The binder covers a surface of the target, a DUF3426 domain-containing protein, that consists mostly of β-strands and neighbouring loops. Aromatic and aliphatic side chains lie there among small polar groups and charges of both signs.

Target sequence: MPECAVELEGGEGAEVRGRVSVGYGGRYDGVSISAQVTGSNSLVSFESCNGRPAGGAKSRLFVPSGEMRDGVAEFVARVEPPVGGPHEIRVRAAIIEQHKEVESDTVFASRG

Starting binder sequence: MDEEFRKIGLEAQKALNLMEYELYINDLDEFEKHMNAFVEKFRELRRLVREFNLTKENRGDFWHLKVDFLTLRAEWIKRKNQ

Predicted structure:
Amino acid sequence: MPECAVELEGGEGAEVRGRVSVGYGGRYDGVSISAQVTGSNSLVSFESCNGRPAGGAKSRLFVPSGEMRDGVAEFVARVEPPVGGPHEIRVRAAIIEQHKEVESDTVFASRG
Amino acid sequence: MDEEFRKIGLEAQKALNLMEYELYINDLDEFEKHMNAFVEKFRELRRLVREFNLTKENRGDFWHLKVDFLTLRAEWIKRKNQ
Repeated sequence: MPECAVELEGGEGAEVRGRVSVGYGGRYDGVSISAQVTGSNSLVSFESCNGRPAGGAKSRLFVPSGEMRDGVAEFVARVEPPVGGPHEIRVRAAIIEQHKEVESDTVFASRG
Repeated sequence: MDEEFRKIGLEAQKALNLMEYELYINDLDEFEKHMNAFVEKFRELRRLVREFNLTKENRGDFWHLKVDFLTLRAEWIKRKNQ
């Protein structure tokens, strides 16, 4: 079981939903989440995390450890502009502790 | 060369993550250290893109790394001028 795990939900259209789970037992500063579309120059814009507005036009989101819910960050993002054909979403999350990445996970989801 | 691009690209991505973290905690000096590390890796990536016929995916990754970097650097510059 990885200490940092990314799970992506099935989605329709431009919406990207997922979660980052931290099984790391030590203290950490937070989780860095990044997302890319690998078949398009469209951006993945994060819209919310754990029910709160988060992100913007950037394809990155930092979640402080204090904002995790039982070690989980549930995010909603959107591919902007939408991609009409086959494409792939790549999401990477990394646990940040004392100015370093200590654990990470990367997942891919095919769409279109 | 695509495998070498991916290895160096991962190091560049780690530097971006640390740049983002340093902005979150408002450590502008530490941000600059990570920014310099990113620039070193990005220079290597640019050489690979210029000298080799990389996959569309890796050329796209190169563009995304640049966009992320410029976005983070713009915020760093803004805070230095406040």

At the start, helix 1 of the binder runs across the target's S32, R60, F62 and H99, while helix 3 meets the target's Q36, N41, L43, R60 and R90. Each round makes one or more substitutions in the binder and compares the result with the running best. All structures here are predictions, and every verdict on binding is computed from their interfaces rather than measured.

## Round 1: Y24→D and D61→N

With Y24→D in helix 1 and D61→N in helix 3, the binder is predicted to bind much more weakly, and the starting design stays. Y24 lies against the target's F62 and P64, whereas the short, charged aspartate reaches only F62. Binder position 61 trades a salt bridge with the target's R90 for a hydrogen bond to its Q36. Losing ring contact with a nonpolar patch and losing a charge pair are both plausible costs, which this round cannot separate.

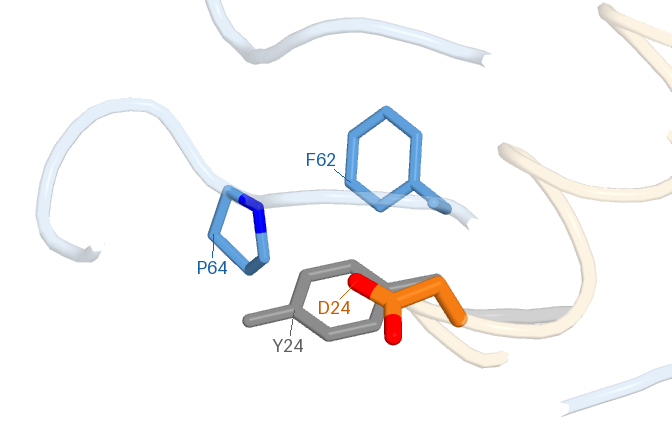
Y24→D beside the target's F62 and P64, with the old side chain gray, the new one orange and target residues blue. Dashes in these pictures mark polar contacts in a single prediction; a bond that most other predictions lack is treated as absent in the text.

## Round 2: N17→Y

N17→Y, in helix 1, makes predicted binding far weaker and is dropped. The asparagine hydrogen-bonds to the target's S32, R60 and E101. Tyrosine instead bonds to the target's S34 and R92 and spreads over S32, R60, R92, A94 and E101. This broader contact does not explain the loss, though a large ring may be hard to accommodate among these polar groups.

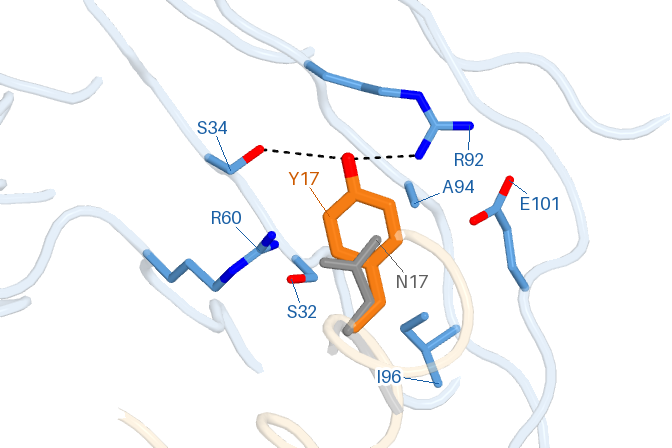
N17→Y among target residues including S32, S34, R60, R92 and E101.

## Round 3: E20→T

The helix 1 substitution E20→T is predicted to bind more tightly and becomes the running best. Glutamate forms a salt bridge with the target's R60, bonds to its S32 and rests on its F62, while threonine only grazes this area. Nearby, the binder's L16 settles against target R60, and binder N17 now bonds to target S32 through its backbone. A shorter side chain may let the helix seat better, outweighing the lost salt bridge.

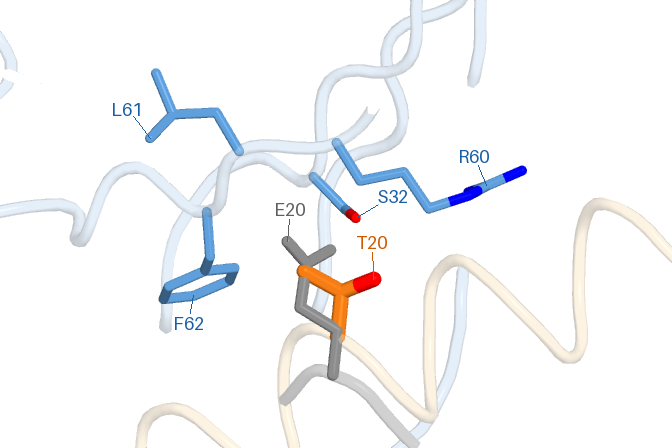
E20→T near the target's S32, R60, L61 and F62.

## Round 4: Y21→K

Predicted binding is about the same after Y21→K in helix 1, so tyrosine stays. Its ring touches the target's D29, F62, I96 and H99, and it hydrogen-bonds to D29. Lysine loses H99 but keeps the other neighbours, adding a salt bridge with D29 and a bond to the target's Q98 backbone. Both residues offer a nonpolar body with a polar tip, which may be why either serves.

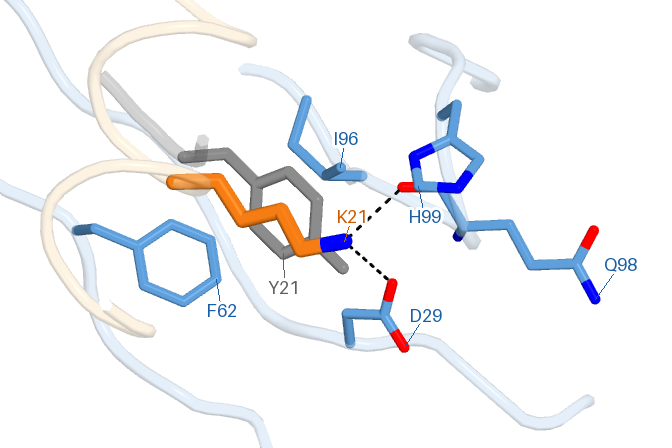
Y21→K with the target's D29, F62, I96, Q98 and H99.

## Round 5: N17→T

With N17→T in helix 1, the design is predicted to bind more tightly, and it takes over as the running best. Threonine keeps the backbone bond to the target's S32 and exchanges asparagine's bonds to R60 and E101 for one to R92. The binder's T20 also comes to rest against the target's R60 and L61. Tyrosine reached R92 as well, so that bond alone is an unlikely explanation; threonine's compact shape probably matters too.

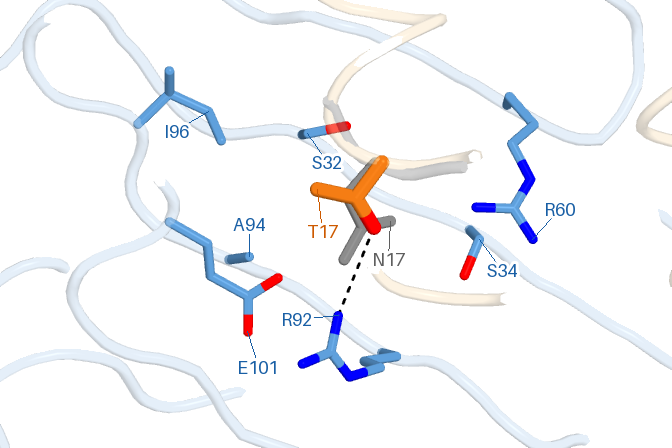
N17→T among target residues including S32, R60, R92 and E101.

## Round 6: Q13→R

Q13→R, in helix 1, is predicted to bind much more weakly and is set aside. In the running best, glutamine hydrogen-bonds to the target's R60. Arginine gives this up and puts a positive charge close to the target's R90, making repulsion a likely cause. The binder also loses the T17 backbone bond to target S32 and the T20 contact with target L61, suggesting that the disturbance spreads along the helix.

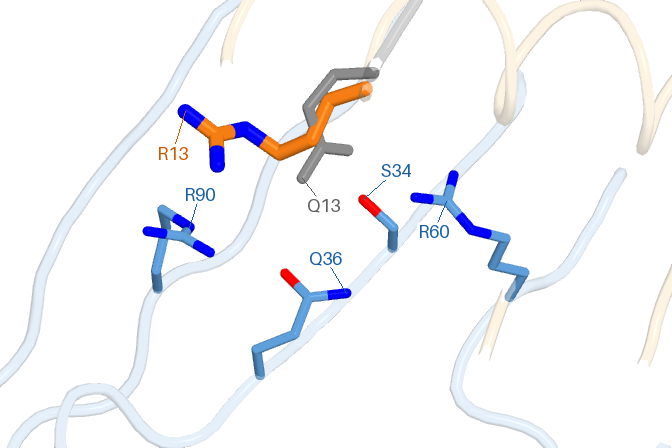
Q13→R near the target's S34, Q36, R60 and R90.

## Round 7: T17→A and L18→W

Together, T17→A and L18→W in helix 1 give far weaker predicted binding, and neither is kept. Alanine retains the backbone bond to the target's S32 but has no hydroxyl to offer its R92. Leucine touches the target's K100, whereas tryptophan lies on I96 and V102. The binder's E22 also loses its hydrogen bond to target H99. The missing hydroxyl, the added bulk or both could be responsible.

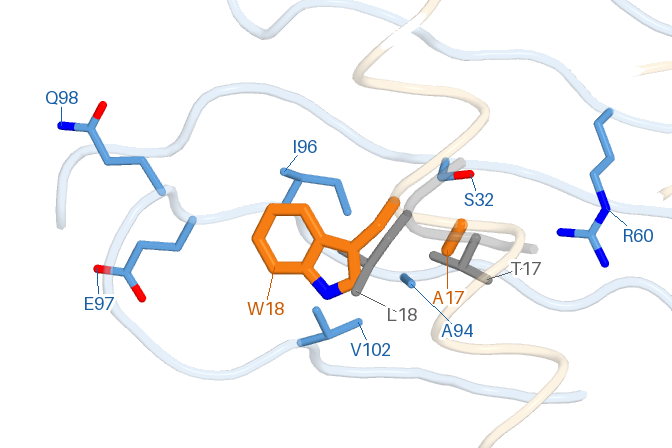
T17→A and L18→W with target residues including S32, I96 and V102.

## Round 8: E57→V

E57→V in helix 3 leaves predicted binding essentially unchanged and is not carried forward. The glutamate has no lasting contact with the target, while valine touches the target's T38. A small added contact, apparently at the margin of the interface, seems to count for little.

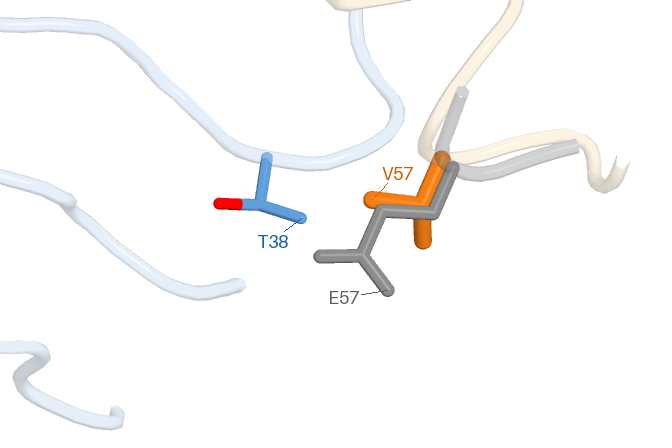
E57→V beside the target's T38.

## Round 9: D61→A and W63→Y

The helix 3 pair D61→A and W63→Y is predicted to bind about as tightly as the running best, which stays. Alanine gives up aspartate's salt bridge with the target's R90 and its bond to Q36, although the binder's D68 picks up Q36. Tyrosine keeps tryptophan's contact with the target's N41 but not with L43. The R90 salt bridge thus looks dispensable here, which points tentatively to Y24→D as the main cost in round 1.

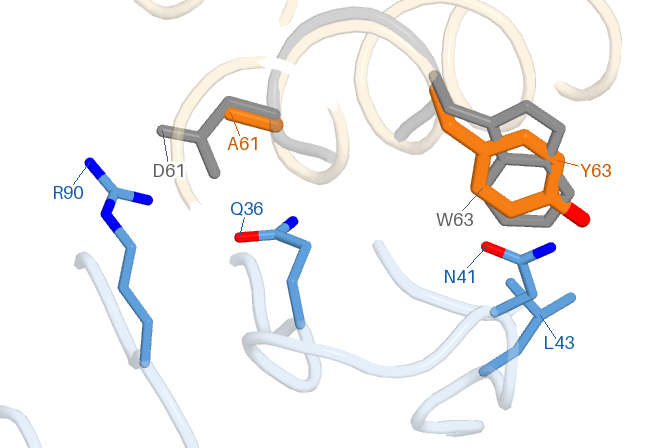
D61→A and W63→Y with the target's Q36, N41, L43 and R90.

## Round 10: W63→F

On its own, W63→F in helix 3 makes no appreciable difference to predicted binding, and tryptophan remains. Like tyrosine, phenylalanine touches the target's N41 and loses L43. A smaller aromatic ring appears sufficient at this position.

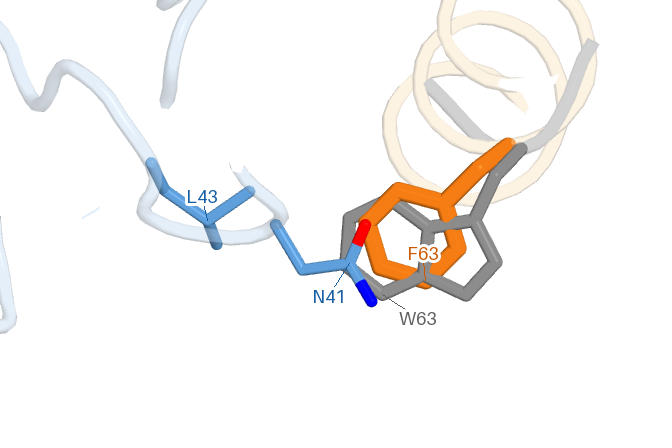
W63→F beside the target's N41 and L43.

## Round 11: L16→K and T17→S

Combining L16→K and T17→S in helix 1 yields a design that is predicted to bind much more weakly and is discarded. In the running best, L16 leans on the target's R60, and T17 bonds to its S32 and R92. The variant cannot be placed reliably on the target, so its contacts are unknown. Lysine might be repelled by R60, and serine lacks threonine's methyl group, but both explanations are conjecture.

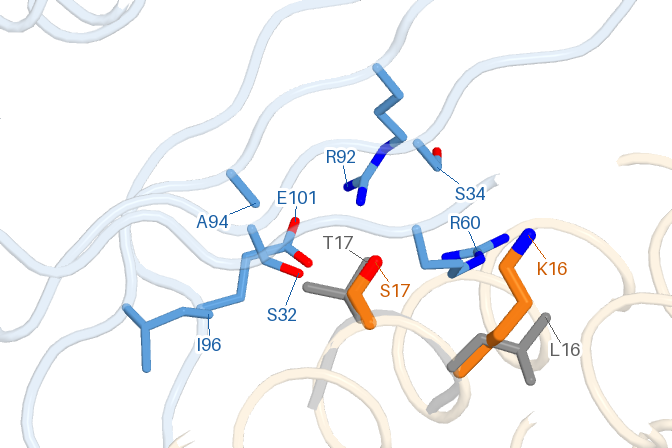
L16→K and T17→S, laid onto the earlier design's pose, near target residues including S32, R60 and R92.

## Round 12: L72→V

Shortening a helix 3 side chain with L72→V weakens predicted binding, so leucine is retained. Leucine reaches a target loop at A57, where valine makes no consistent contact. The binder's T17 backbone bond to target S32 and T20 contact with target L61 also disappear. Leucine may help steady the whole pose, although valine's poorer fit to helices could also contribute.

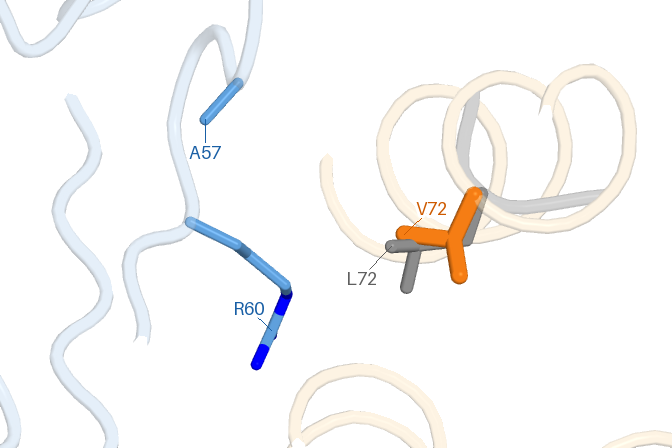
L72→V near the target's A57 and R60.

## Round 13: W63→Y and H64→F

The design carrying W63→Y and H64→F in helix 3 is predicted to bind far more weakly and goes no further. Tyrosine again keeps the target's N41 and loses L43. Histidine touches the target's Q36 and N41 and hydrogen-bonds to the backbone of its V37 and S40. Phenylalanine lies against Q36, V37, N41 and L43, but its ring cannot make those bonds. Since W63→Y was tolerated in round 9, H64→F is the likelier cause, though it is not tested alone.

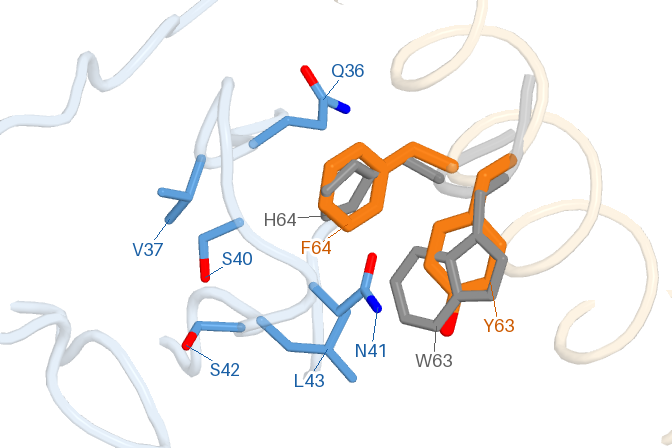
W63→Y and H64→F with target residues including Q36, V37, S40, N41 and L43.

## Round 14: K14→M and E22→K

Predicted binding falls sharply with K14→M and E22→K in helix 1, and the running best holds. K14 only brushes the target's R92 and E101, while methionine rests on E101. E22 lies against the target's H99 and hydrogen-bonds to it, but lysine scarcely reaches it. The binder's Y21 gains a bond to target H99, while binder T17 loses its bond to target S32. Losing the glutamate is a plausible cost, but the pair leaves the blame unresolved.

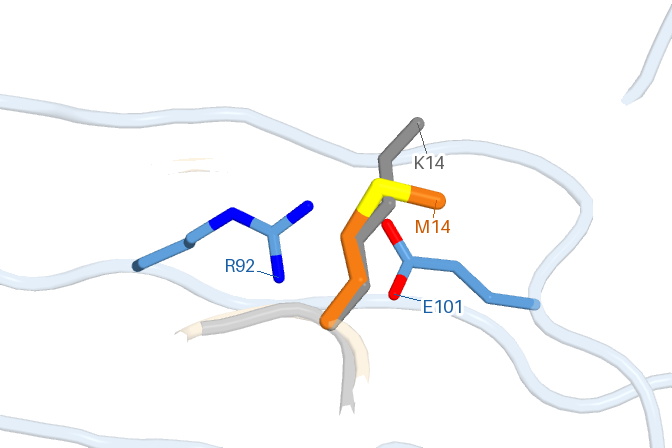
K14→M beside the target's R92 and E101.

## Round 15: Q13→D and G60→V

With Q13→D in helix 1 and G60→V in helix 3, the binder is predicted to bind more tightly, and both enter the running best. Aspartate replaces glutamine's hydrogen bond to the target's R60 with salt bridges to R60 and R92. Valine rests on the target's loop at G39 and S40, where glycine made no lasting contact. An acid suiting this basic patch agrees with the result for Q13→R, but valine may supply some or all of the gain.

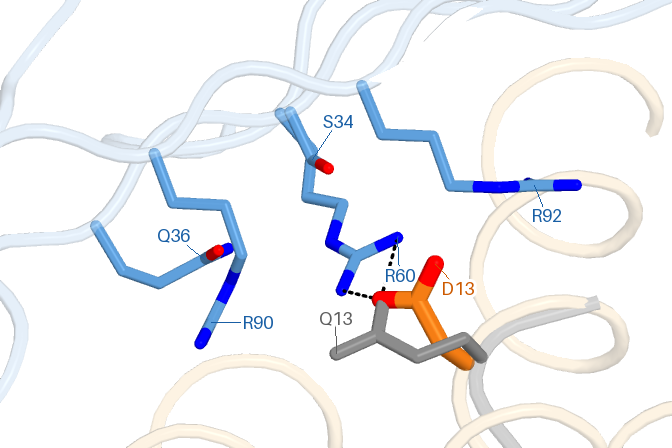
Q13→D among the target's S34, Q36, R60, R90 and R92.

## Round 16: Y24→F and I25→Y

Y24→F and I25→Y, both in helix 1, leave predicted binding about level and are not adopted. Phenylalanine covers the target's F62 and P64 as tyrosine does, suggesting that the ring matters more than the hydroxyl. Isoleucine only skims the target's H99, whereas the new tyrosine touches F62 and bonds to the D29 backbone. These additions bring no evident net benefit.

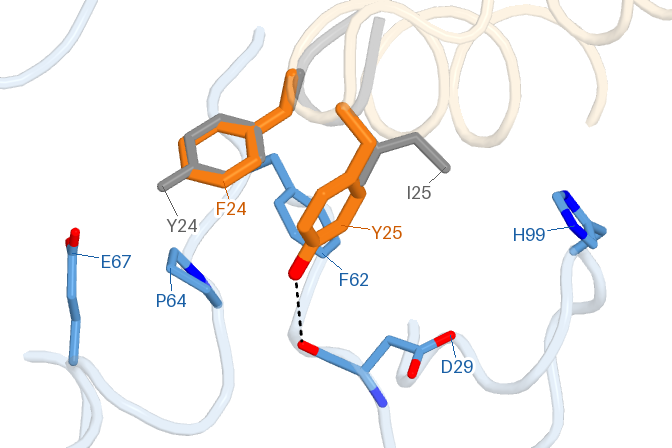
Y24→F and I25→Y with target residues including D29, F62, P64 and H99.

## What the predictions favor

The best design overall comes from round 15 and carries Q13→D, N17→T, E20→T and G60→V. It is predicted to bind much more tightly than the starting design, with a confidently modelled interface.

Final binder sequence: MDEEFRKIGLEADKALTLMTYELYINDLDEFEKHMNAFVEKFRELRRLVREFNLTKENRVDFWHLKVDFLTLRAEWIKRKNQ

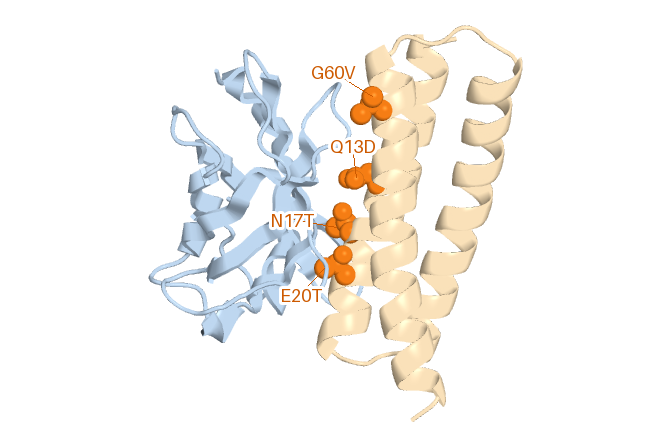
The final complex, with the target pale blue, the binder pale orange and side chains that differ from the start as orange spheres.

On helix 1, the predictions favor compact threonines at binder positions 17 and 20, facing the target's S32, R92 and R60–F62 strand. The target's arginines appear to suit an acid at binder position 13, with L16 resting against target R60. Binder position 24 seems to need a ring over the target's F62 and P64, while position 21 accepts tyrosine or lysine near target D29. The binder's E22 is worth retaining beside target H99, though that evidence comes from a paired substitution.

On helix 3, the predictions favor keeping H64 for its bonds to the target backbone and L72 for its reach to target A57. The binder's V60, against the target's G39 and S40, belongs to the best design but is untested alone. Binder positions 57 and 61 look permissive, and position 63 tolerates a smaller ring.

The predictions argue against arginine at binder position 13, tyrosine at 17 and valine at 72. They also caution, less directly, against aspartate at 24 and phenylalanine at 64. Across this surface they favor side chains matched in size, charge and hydrogen bonding over those that simply touch more of the target.